# Designing a minibinder against a PqqD family protein

Target, a PqqD family protein from Chamaesiphon: MLILTQKVAVKKDILVQDMGGELVLLNLASEEYFGLDDIGNVMWSCLKESDSLQSAYDRLLERFDVSPEVLKQDFLNLVAQFVEHDLVEVTNP

Starting binder: MKKEELEKAYEKYVEALKKLGYEPDEGKKDRLLNMTEEEVEEEGRKAAREYKEIVEEGKLTEEEKEVLAEALIKFIYFVIKYLNQ

The predicted pose of the binder on its target:
Amino acid sequence: MLILTQKVAVKKDILVQDMGGELVLLNLASEEYFGLDDIGNVMWSCLKESDSLQSAYDRLLERFDVSPEVLKQDFLNLVAQFVEHDLVEVTNP
Amino acid sequence: MKKEELEKAYEKYVEALKKLGYEPDEGKKDRLLNMTEEEVEEEGRKAAREYKEIVEEGKLTEEEKEVLAEALIKFIYFVIKYLNQ
Repeated sequence: MLILTQKVAVKKDILVQDMGGELVLLNLASEEYFGLDDIGNVMWSCLKESDSLQSAYDRLLERFDVSPEVLKQDFLNLVAQFVEHDLVEVTNP
Repeated sequence: MKKEELEKAYEKYVEALKKLGYEPDEGKKDRLLNMTEEEVEEEGRKAAREYKEIVEEGKLTEEEKEVLAEALIKFIYFVIKYLNQ
């Protein structure tokens, strides 16, 4: 279970391609790949710019006009998928 | 999703491999038309593995790696679109 105080880092050797606003991510080491729609692309970008899930979430709050609770759940669900596909590493501070 | 787009993306990946002197399985395009979704997903993984092995040989320039990676990921994009219908 992920919580916002955790630290996050994007894995090395992730190939990234933008396909008209959608994103394809490929981890060459694990051969895992994952596709993102335009909203997921924004979440990935904020995650790359941030050292923690809280920092990424704060950036997302500035960009989306939705309930904070809805955004948090959608964001943490997506991060869980990134962990499952070996795209990010989440650690405790 | 359109298998034609998947086949075209695979063709471009094959062309990129040939330009770099590699011998891809050219018959795989026709086989893609007959594959199950699980087999198509595995083909994406096999192509990624093939790229990784080629890069690990250390014979490609950075530009050559980027060109091949672009073609690979475009193929994978259409794999993903095909599987998501």

Every structure described here, and every gain, loss or lack of effect, was estimated by computation rather than measured.

1. The first round changed the binder by p.Tyr51Ile and p.Ile80Lys, and it ranked far worse than the starting design. No reliable complex was predicted. Binder Tyr51, on helix 3, had rested against target Leu15 and Leu28, and Ile80, on helix 4, against target Val24, Tyr33, Phe34 and Gly35. A charged lysine probably suited that nonpolar patch poorly.

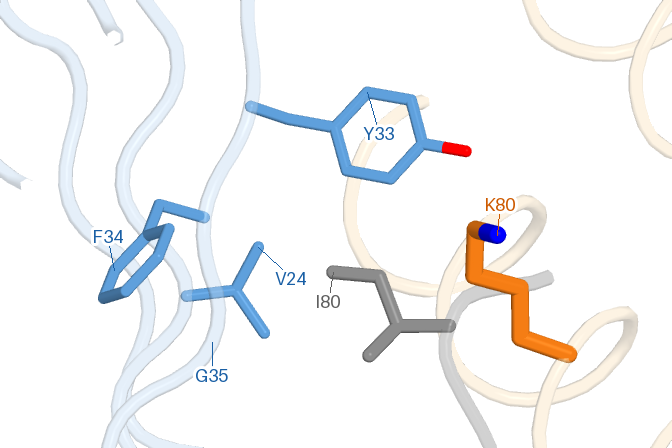
The binder's p.Ile80Lys beside target Val24, Tyr33, Phe34 and Gly35, with the old side chain gray, the new one orange and target residues blue. Dashes in these pictures mark polar contacts in a single prediction; only those that persist from model to model count as bonds in the text.

2. Together, p.Arg45Trp and p.Ala48Ile ranked worse. Binder Arg45 had formed a salt bridge with target Glu32 and a hydrogen bond to the Glu31 backbone; tryptophan lay against Tyr33 instead. Ile48 extended alanine's reach from target Leu26 to Glu31 and Tyr33, but binder Glu41 lost its backbone hydrogen bond to Tyr33. The added bulk apparently did not repay the lost polar contacts.

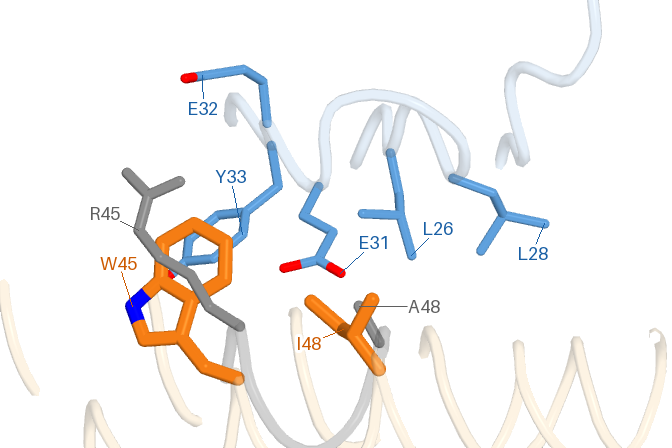
Changes p.Ala48Ile and p.Arg45Trp near target Leu26, Glu31, Glu32 and Tyr33.

3. Combining p.Arg45His, p.Ala48Gln, p.Arg49Ile and p.Lys81Leu was predicted to be severely damaging, leaving no trustworthy binding mode. Binder Arg45, Arg49 and Lys81 had paired with target Glu32, Glu31 and Glu22, respectively. Removing these positive charges from an acidic surface was a plausible cause.

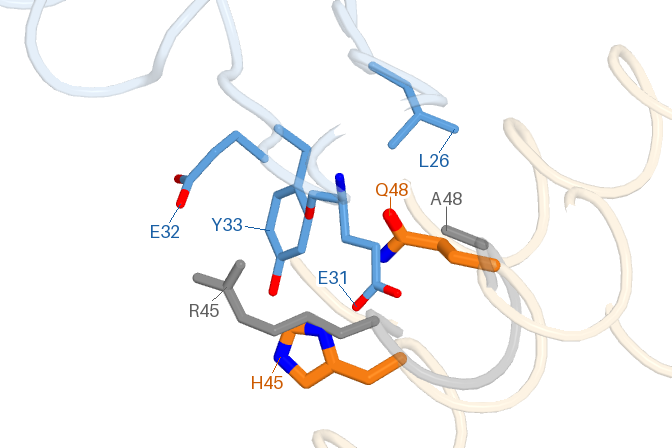
Changes p.Ala48Gln and p.Arg45His near target Leu26, Glu31, Glu32 and Tyr33.

4. With p.Arg45Leu, p.Ala69Asp, p.Glu70Gln and p.Ile73Val, the binder ranked far worse and could not be placed with confidence. On helix 4, Ile73 had covered target Leu15, Gln17 and Val24, while Ala69 and Glu70 only grazed Leu15 and Gln17. A shorter side chain at 73, a charge beside Leu15 and the loss of Arg45 could each have contributed.

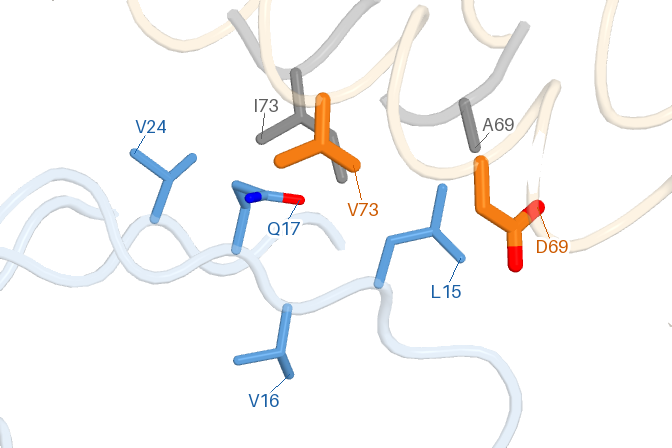
Changes p.Ile73Val and p.Ala69Asp near target Leu15, Val16, Gln17 and Val24.

5. The pair p.Arg49Gln and p.Ile76Val was predicted to destabilize the complex. Binder Gln49 still touched target Glu31 but, being neutral, formed no salt bridge. Val76, a carbon smaller than isoleucine, kept target Tyr33 but no longer reached Leu26. The starting design remained the working design.

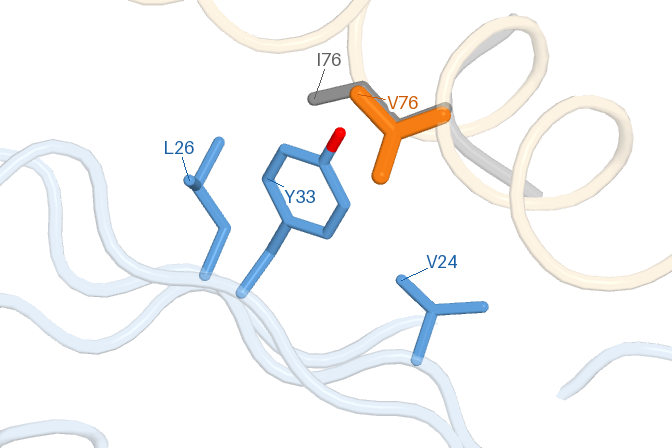
Change p.Ile76Val near target Val24, Leu26 and Tyr33.

6. Introducing p.Glu41Lys and p.Ala69Leu was predicted to be strongly advantageous, and this became the working design. On helix 3, Lys41 kept the backbone hydrogen bond to target Tyr33 and added a hydrogen bond to target His85. Leu69 settled against target Leu15, which alanine had only brushed. The charge reversal may have suited the acidic target, and the leucine may have buried more nonpolar surface, but their shares could not be separated.

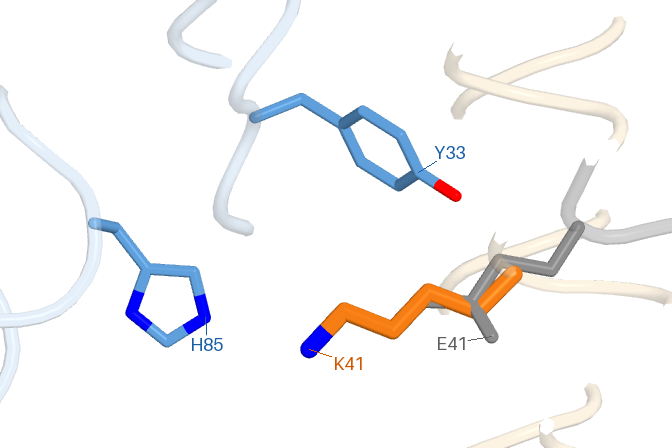
Change p.Glu41Lys near target Tyr33 and His85.

7. The set p.Tyr51Asn, p.Leu69Met, p.Ile73Pro and p.Lys81Tyr ranked far worse than the new working design, with no dependable complex. Binder Ile73 had lain on target Gln17, Val24 and Leu26, and proline, lacking a backbone NH, probably distorted helix 4 there. The changes also removed the ring beside target Leu28 and the charge facing Glu22.

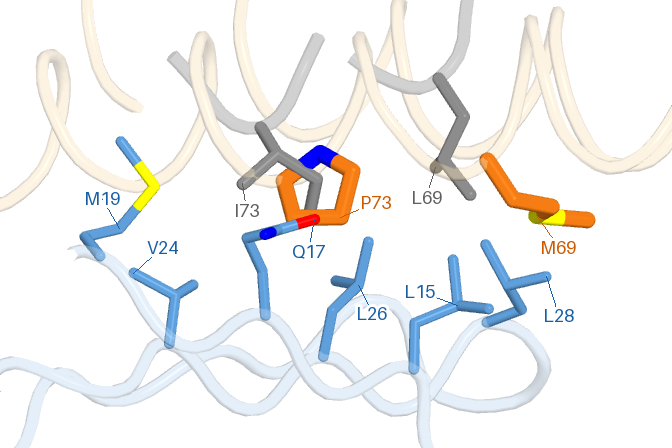
Changes p.Ile73Pro and p.Leu69Met near target Leu15, Gln17, Val24 and Leu26.

8. Changes p.Tyr77His and p.Ile80Ser were predicted to be damaging. On helix 4, His77 preserved tyrosine's contacts with target Met19 and Val24 and its hydrogen bond to Glu22. Small, polar Ser80 lost target Val24 and only skimmed Tyr33, Phe34 and Gly35, making it the likelier cause.

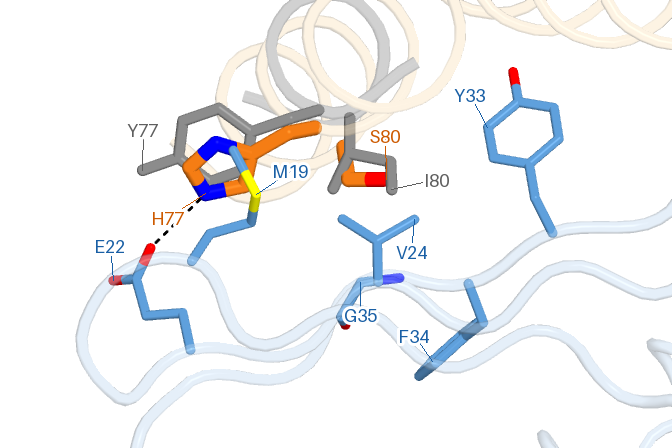
Changes p.Tyr77His and p.Ile80Ser near target Met19, Glu22, Val24 and Tyr33.

9. A binder carrying p.Ala16Val, p.Ala48Met, p.Glu66Lys and p.Ile73Phe ranked better and became the working design. Alanine at 48 had touched only target Glu31, whereas flexible methionine also reached Leu26, Leu28, Glu32 and Tyr33. Phe73 added target Leu15 and Val16 to isoleucine's contacts. Binder positions 16 and 66 made no lasting target contact. Broader coverage of the target's strands seemingly outweighed the loss of polar bonds, including binder Lys41 to His85 and Arg45 to Glu32.

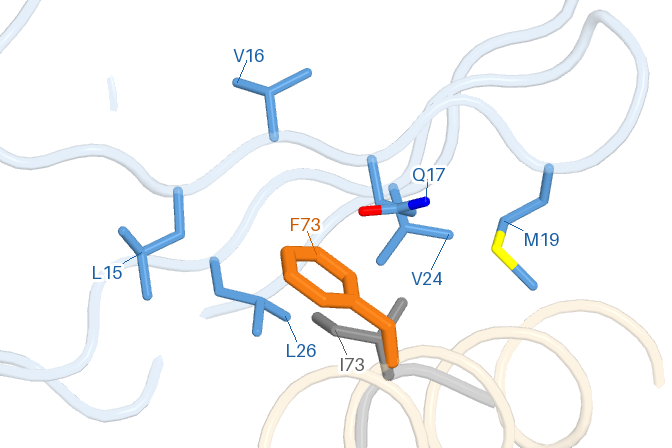
Change p.Ile73Phe near target Leu15, Val16, Gln17, Val24 and Leu26.

10. Next, p.Gly44Val, p.Tyr77Trp, p.Ile80His and p.Lys81Tyr were predicted to destabilize the complex greatly. Binder Val44 leaned on target Tyr33, and Trp77 stayed on Met19 and Val24. However, His80 retained only target Gly35, Tyr81 gave up the Glu22 salt bridge, and binder Lys41 and Val79 both lost Tyr33. The larger residues may have kept the surfaces from seating closely.

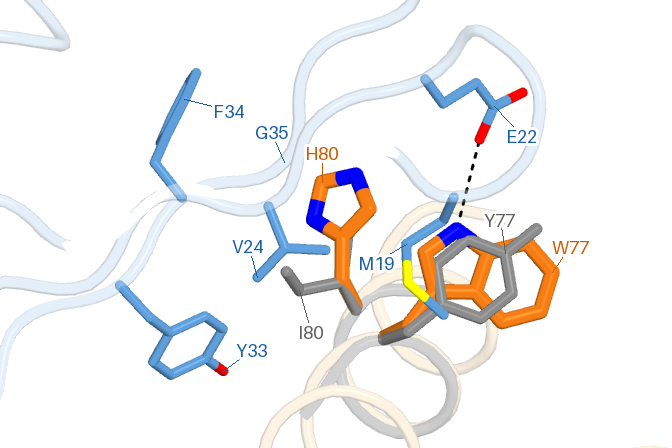
Changes p.Tyr77Trp and p.Ile80His near target Met19, Val24, Tyr33 and Gly35.

11. Pairing p.Arg45Leu with p.Lys52Pro ranked far worse, and the binder's placement became uncertain. Arg45 had rested on target Glu31 and Lys52 on target Leu28. Both positive charges disappeared, and proline may have bent helix 3.

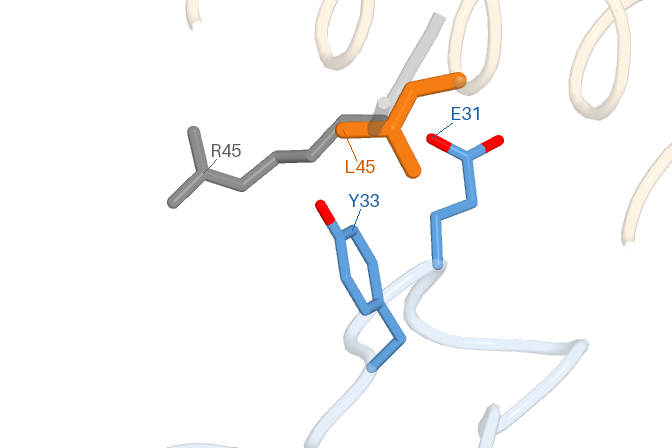
Change p.Arg45Leu near target Glu31 and Tyr33.

12. The changes p.Tyr51Lys, p.Leu69Arg, p.Leu72Val and p.Ile80Val were predicted to be highly damaging, again without a credible complex. The first two put charges where the binder had faced target Leu28 and Leu15. The others shortened side chains that had met target Leu26 and the patch around Tyr33. All plausibly eroded nonpolar contact.

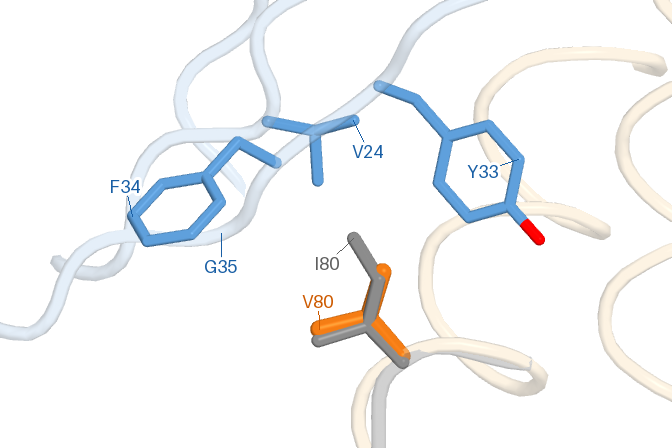
Change p.Ile80Val, with the variant overlaid on the earlier design's pose, near target Val24, Tyr33, Phe34 and Gly35.

13. With p.Phe73Gln and p.Lys81Gly, the design ranked worse. Binder Gln73 held target Gln17 and Leu26 but lost Leu15, Val16 and Val24, suggesting that a slim polar chain could not replace the ring. Gly81 had no side chain to pair with target Glu22, although binder Tyr77 gained a hydrogen bond to it.

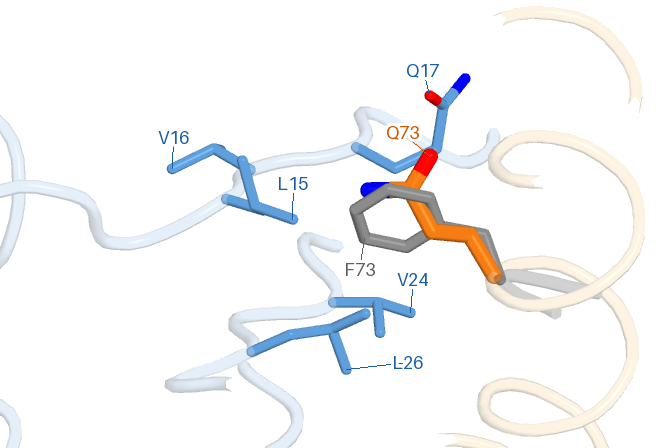
Change p.Phe73Gln near target Leu15, Val16, Gln17, Val24 and Leu26.

14. Applying p.Lys41Ile, p.Arg45Leu, p.Phe73Leu and p.Ile80Leu was predicted to destabilize the complex severely. Binder Ile41 kept its backbone bond to target Tyr33, and Leu45 contacted Tyr33 rather than Glu31. Leu73 reached only target Gln17 and Leu26, while Leu80 lost Phe34 and Gly35. A new salt bridge from binder Lys52 to Glu31 did not compensate. Hydrophobicity alone seemed insufficient without the matching shape.

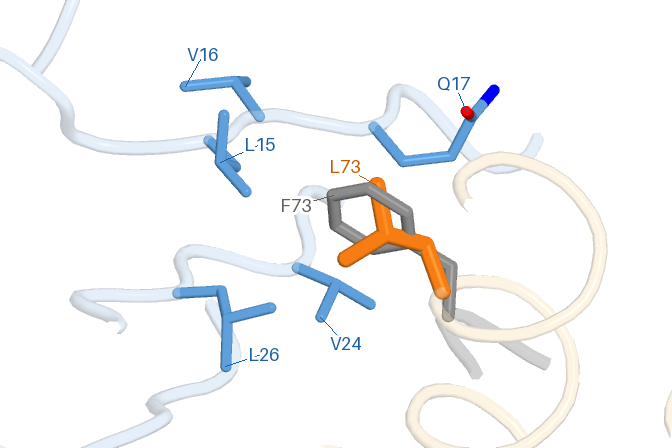
Change p.Phe73Leu near target Leu15, Val16, Gln17, Val24 and Leu26.

15. The combination of p.Gly44Ser and p.Lys52Met was predicted to be tolerated, ranking about level, so the working design was kept. Glycine had hardly met target Tyr33; serine hydrogen-bonded to it, perhaps offsetting the loss of binder Lys41's backbone bond. Met52 lay against target Leu28 as lysine had, suggesting that this contact needed no charge.

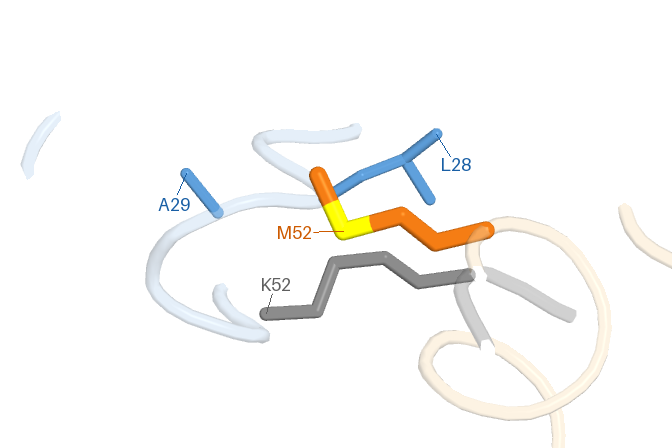
Change p.Lys52Met near target Leu28 and Ala29.

16. Changes p.Gly44Asn and p.Leu69Val ranked worse. Like their predecessors, binder Asn44 and Val69 made only glancing contacts, the first with target Tyr33 and the second with Leu15 and now Gln17. Binder Lys41 and Val79 lost their hold on Tyr33, and asparagine, unlike serine, supplied no replacement hydrogen bond, which may explain the decline.

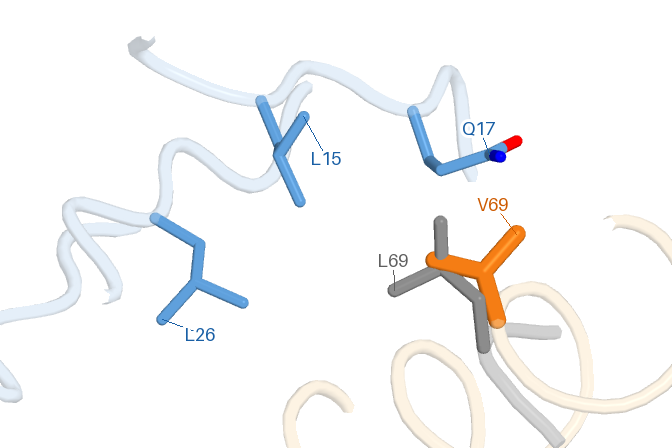
Change p.Leu69Val near target Leu15, Gln17 and Leu26.

17. Making p.Arg45Gln and p.Tyr51Asn together was predicted to be very damaging, and no convincing binding mode emerged. Neutral amides replaced the binder's positive charge beside target Glu31 and its ring against Leu28. Every variant altering either position had ranked worse, though always alongside other changes.

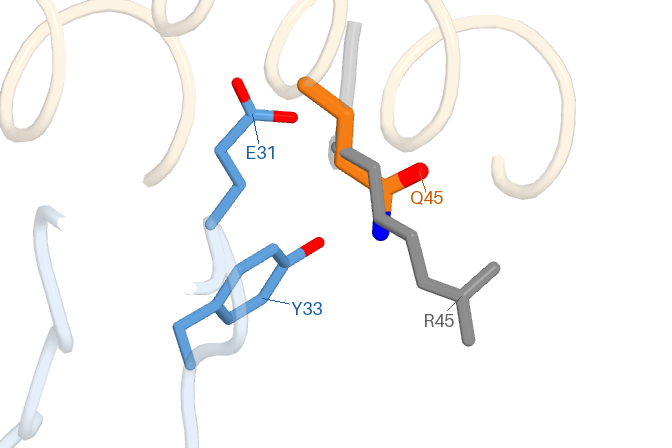
Change p.Arg45Gln near target Glu31 and Tyr33.

18. The binder with p.Lys41Ser and p.Phe73Leu ranked far worse. Ser41 kept the backbone bond to target Tyr33 and added another hydrogen bond to it, but carried no charge. Leu73 again lost target Leu15, Val16 and Val24, and binder Ile80 also slipped off Val24. Reduced coverage of these strands probably contributed.

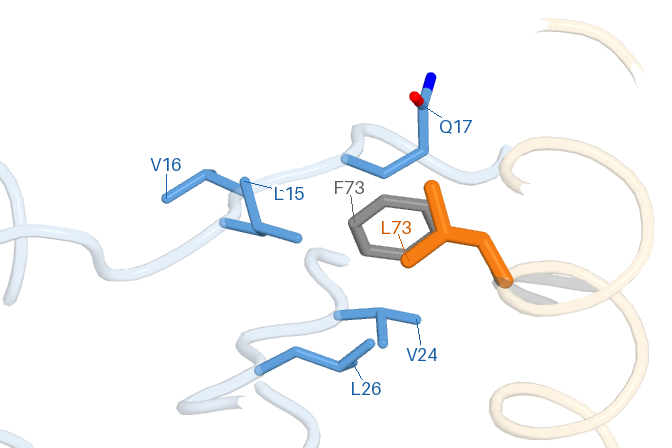
Change p.Phe73Leu near target Leu15, Val16, Gln17, Val24 and Leu26.

19. Changes p.Arg49Tyr and p.Ile80Met were predicted to destabilize the complex. Binder Tyr49 touched target Glu31 without arginine's salt bridge, and Ile76 lost target Val24. Met80 met the same target residues as isoleucine, so its contacts did not explain the result; the missing charge pair was the more evident cost.

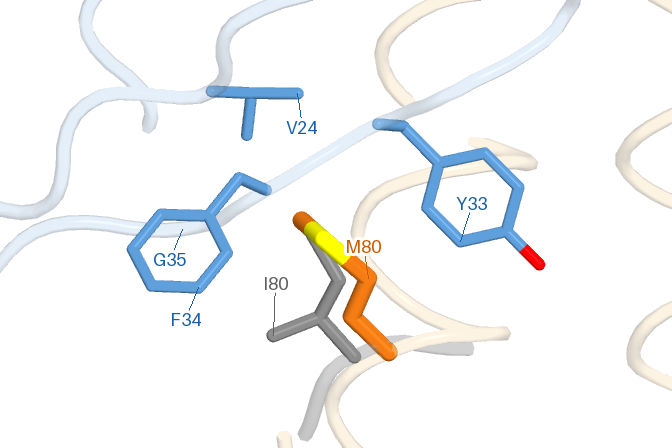
Change p.Ile80Met near target Val24, Tyr33, Phe34 and Gly35.

The best design was that of round 9, which ranked far better than the start and had a confidently predicted interface. It carried p.Ala16Val, p.Glu41Lys, p.Ala48Met, p.Glu66Lys, p.Ala69Leu and p.Ile73Phe.

Final binder: MKKEELEKAYEKYVEVLKKLGYEPDEGKKDRLLNMTEEEVKEEGRKAMREYKEIVEEGKLTEEEKKVLLEALFKFIYFVIKYLNQ

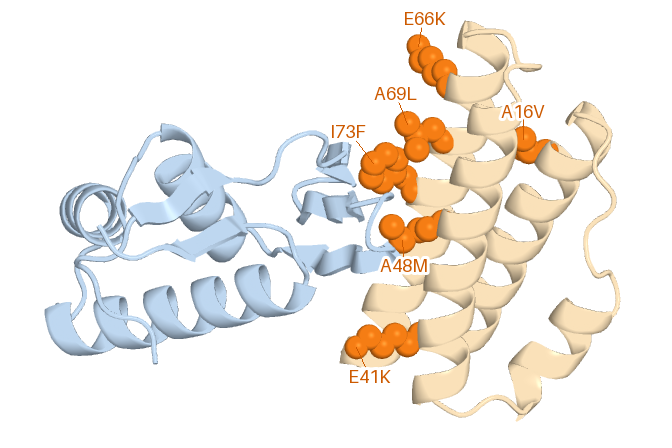
The whole final complex, with the target pale blue, the binder pale orange and side chains differing from the start as orange spheres.

For this target, the predictions favored nonpolar side chains on binder helices 3 and 4 that covered the exposed strands, although no change was tested alone. On the binder, that meant a broad ring at 73 over target Leu15, Val16, Gln17, Val24 and Leu26, and long, flexible Met48 spanning Leu26, Leu28 and Tyr33. It also meant keeping binder Ile76 and Ile80 by target Val24 and Tyr33, with the rings of Tyr51 against target Leu28 and Tyr77 against Met19. Leu72 and Val79 completed the binder's nonpolar face.

Around this core, the predictions favored positive charge: binder Arg45 and Arg49 near target Glu31, Lys81 opposite Glu22, and Lys41, whose backbone bonded to Tyr33. Binder Ser44 and Met52 were tolerated together. They disfavored variants that removed charge at 41, 45, 49 or 81, put proline in either helix, replaced Tyr51 or Ile80, or placed smaller or polar residues at 73.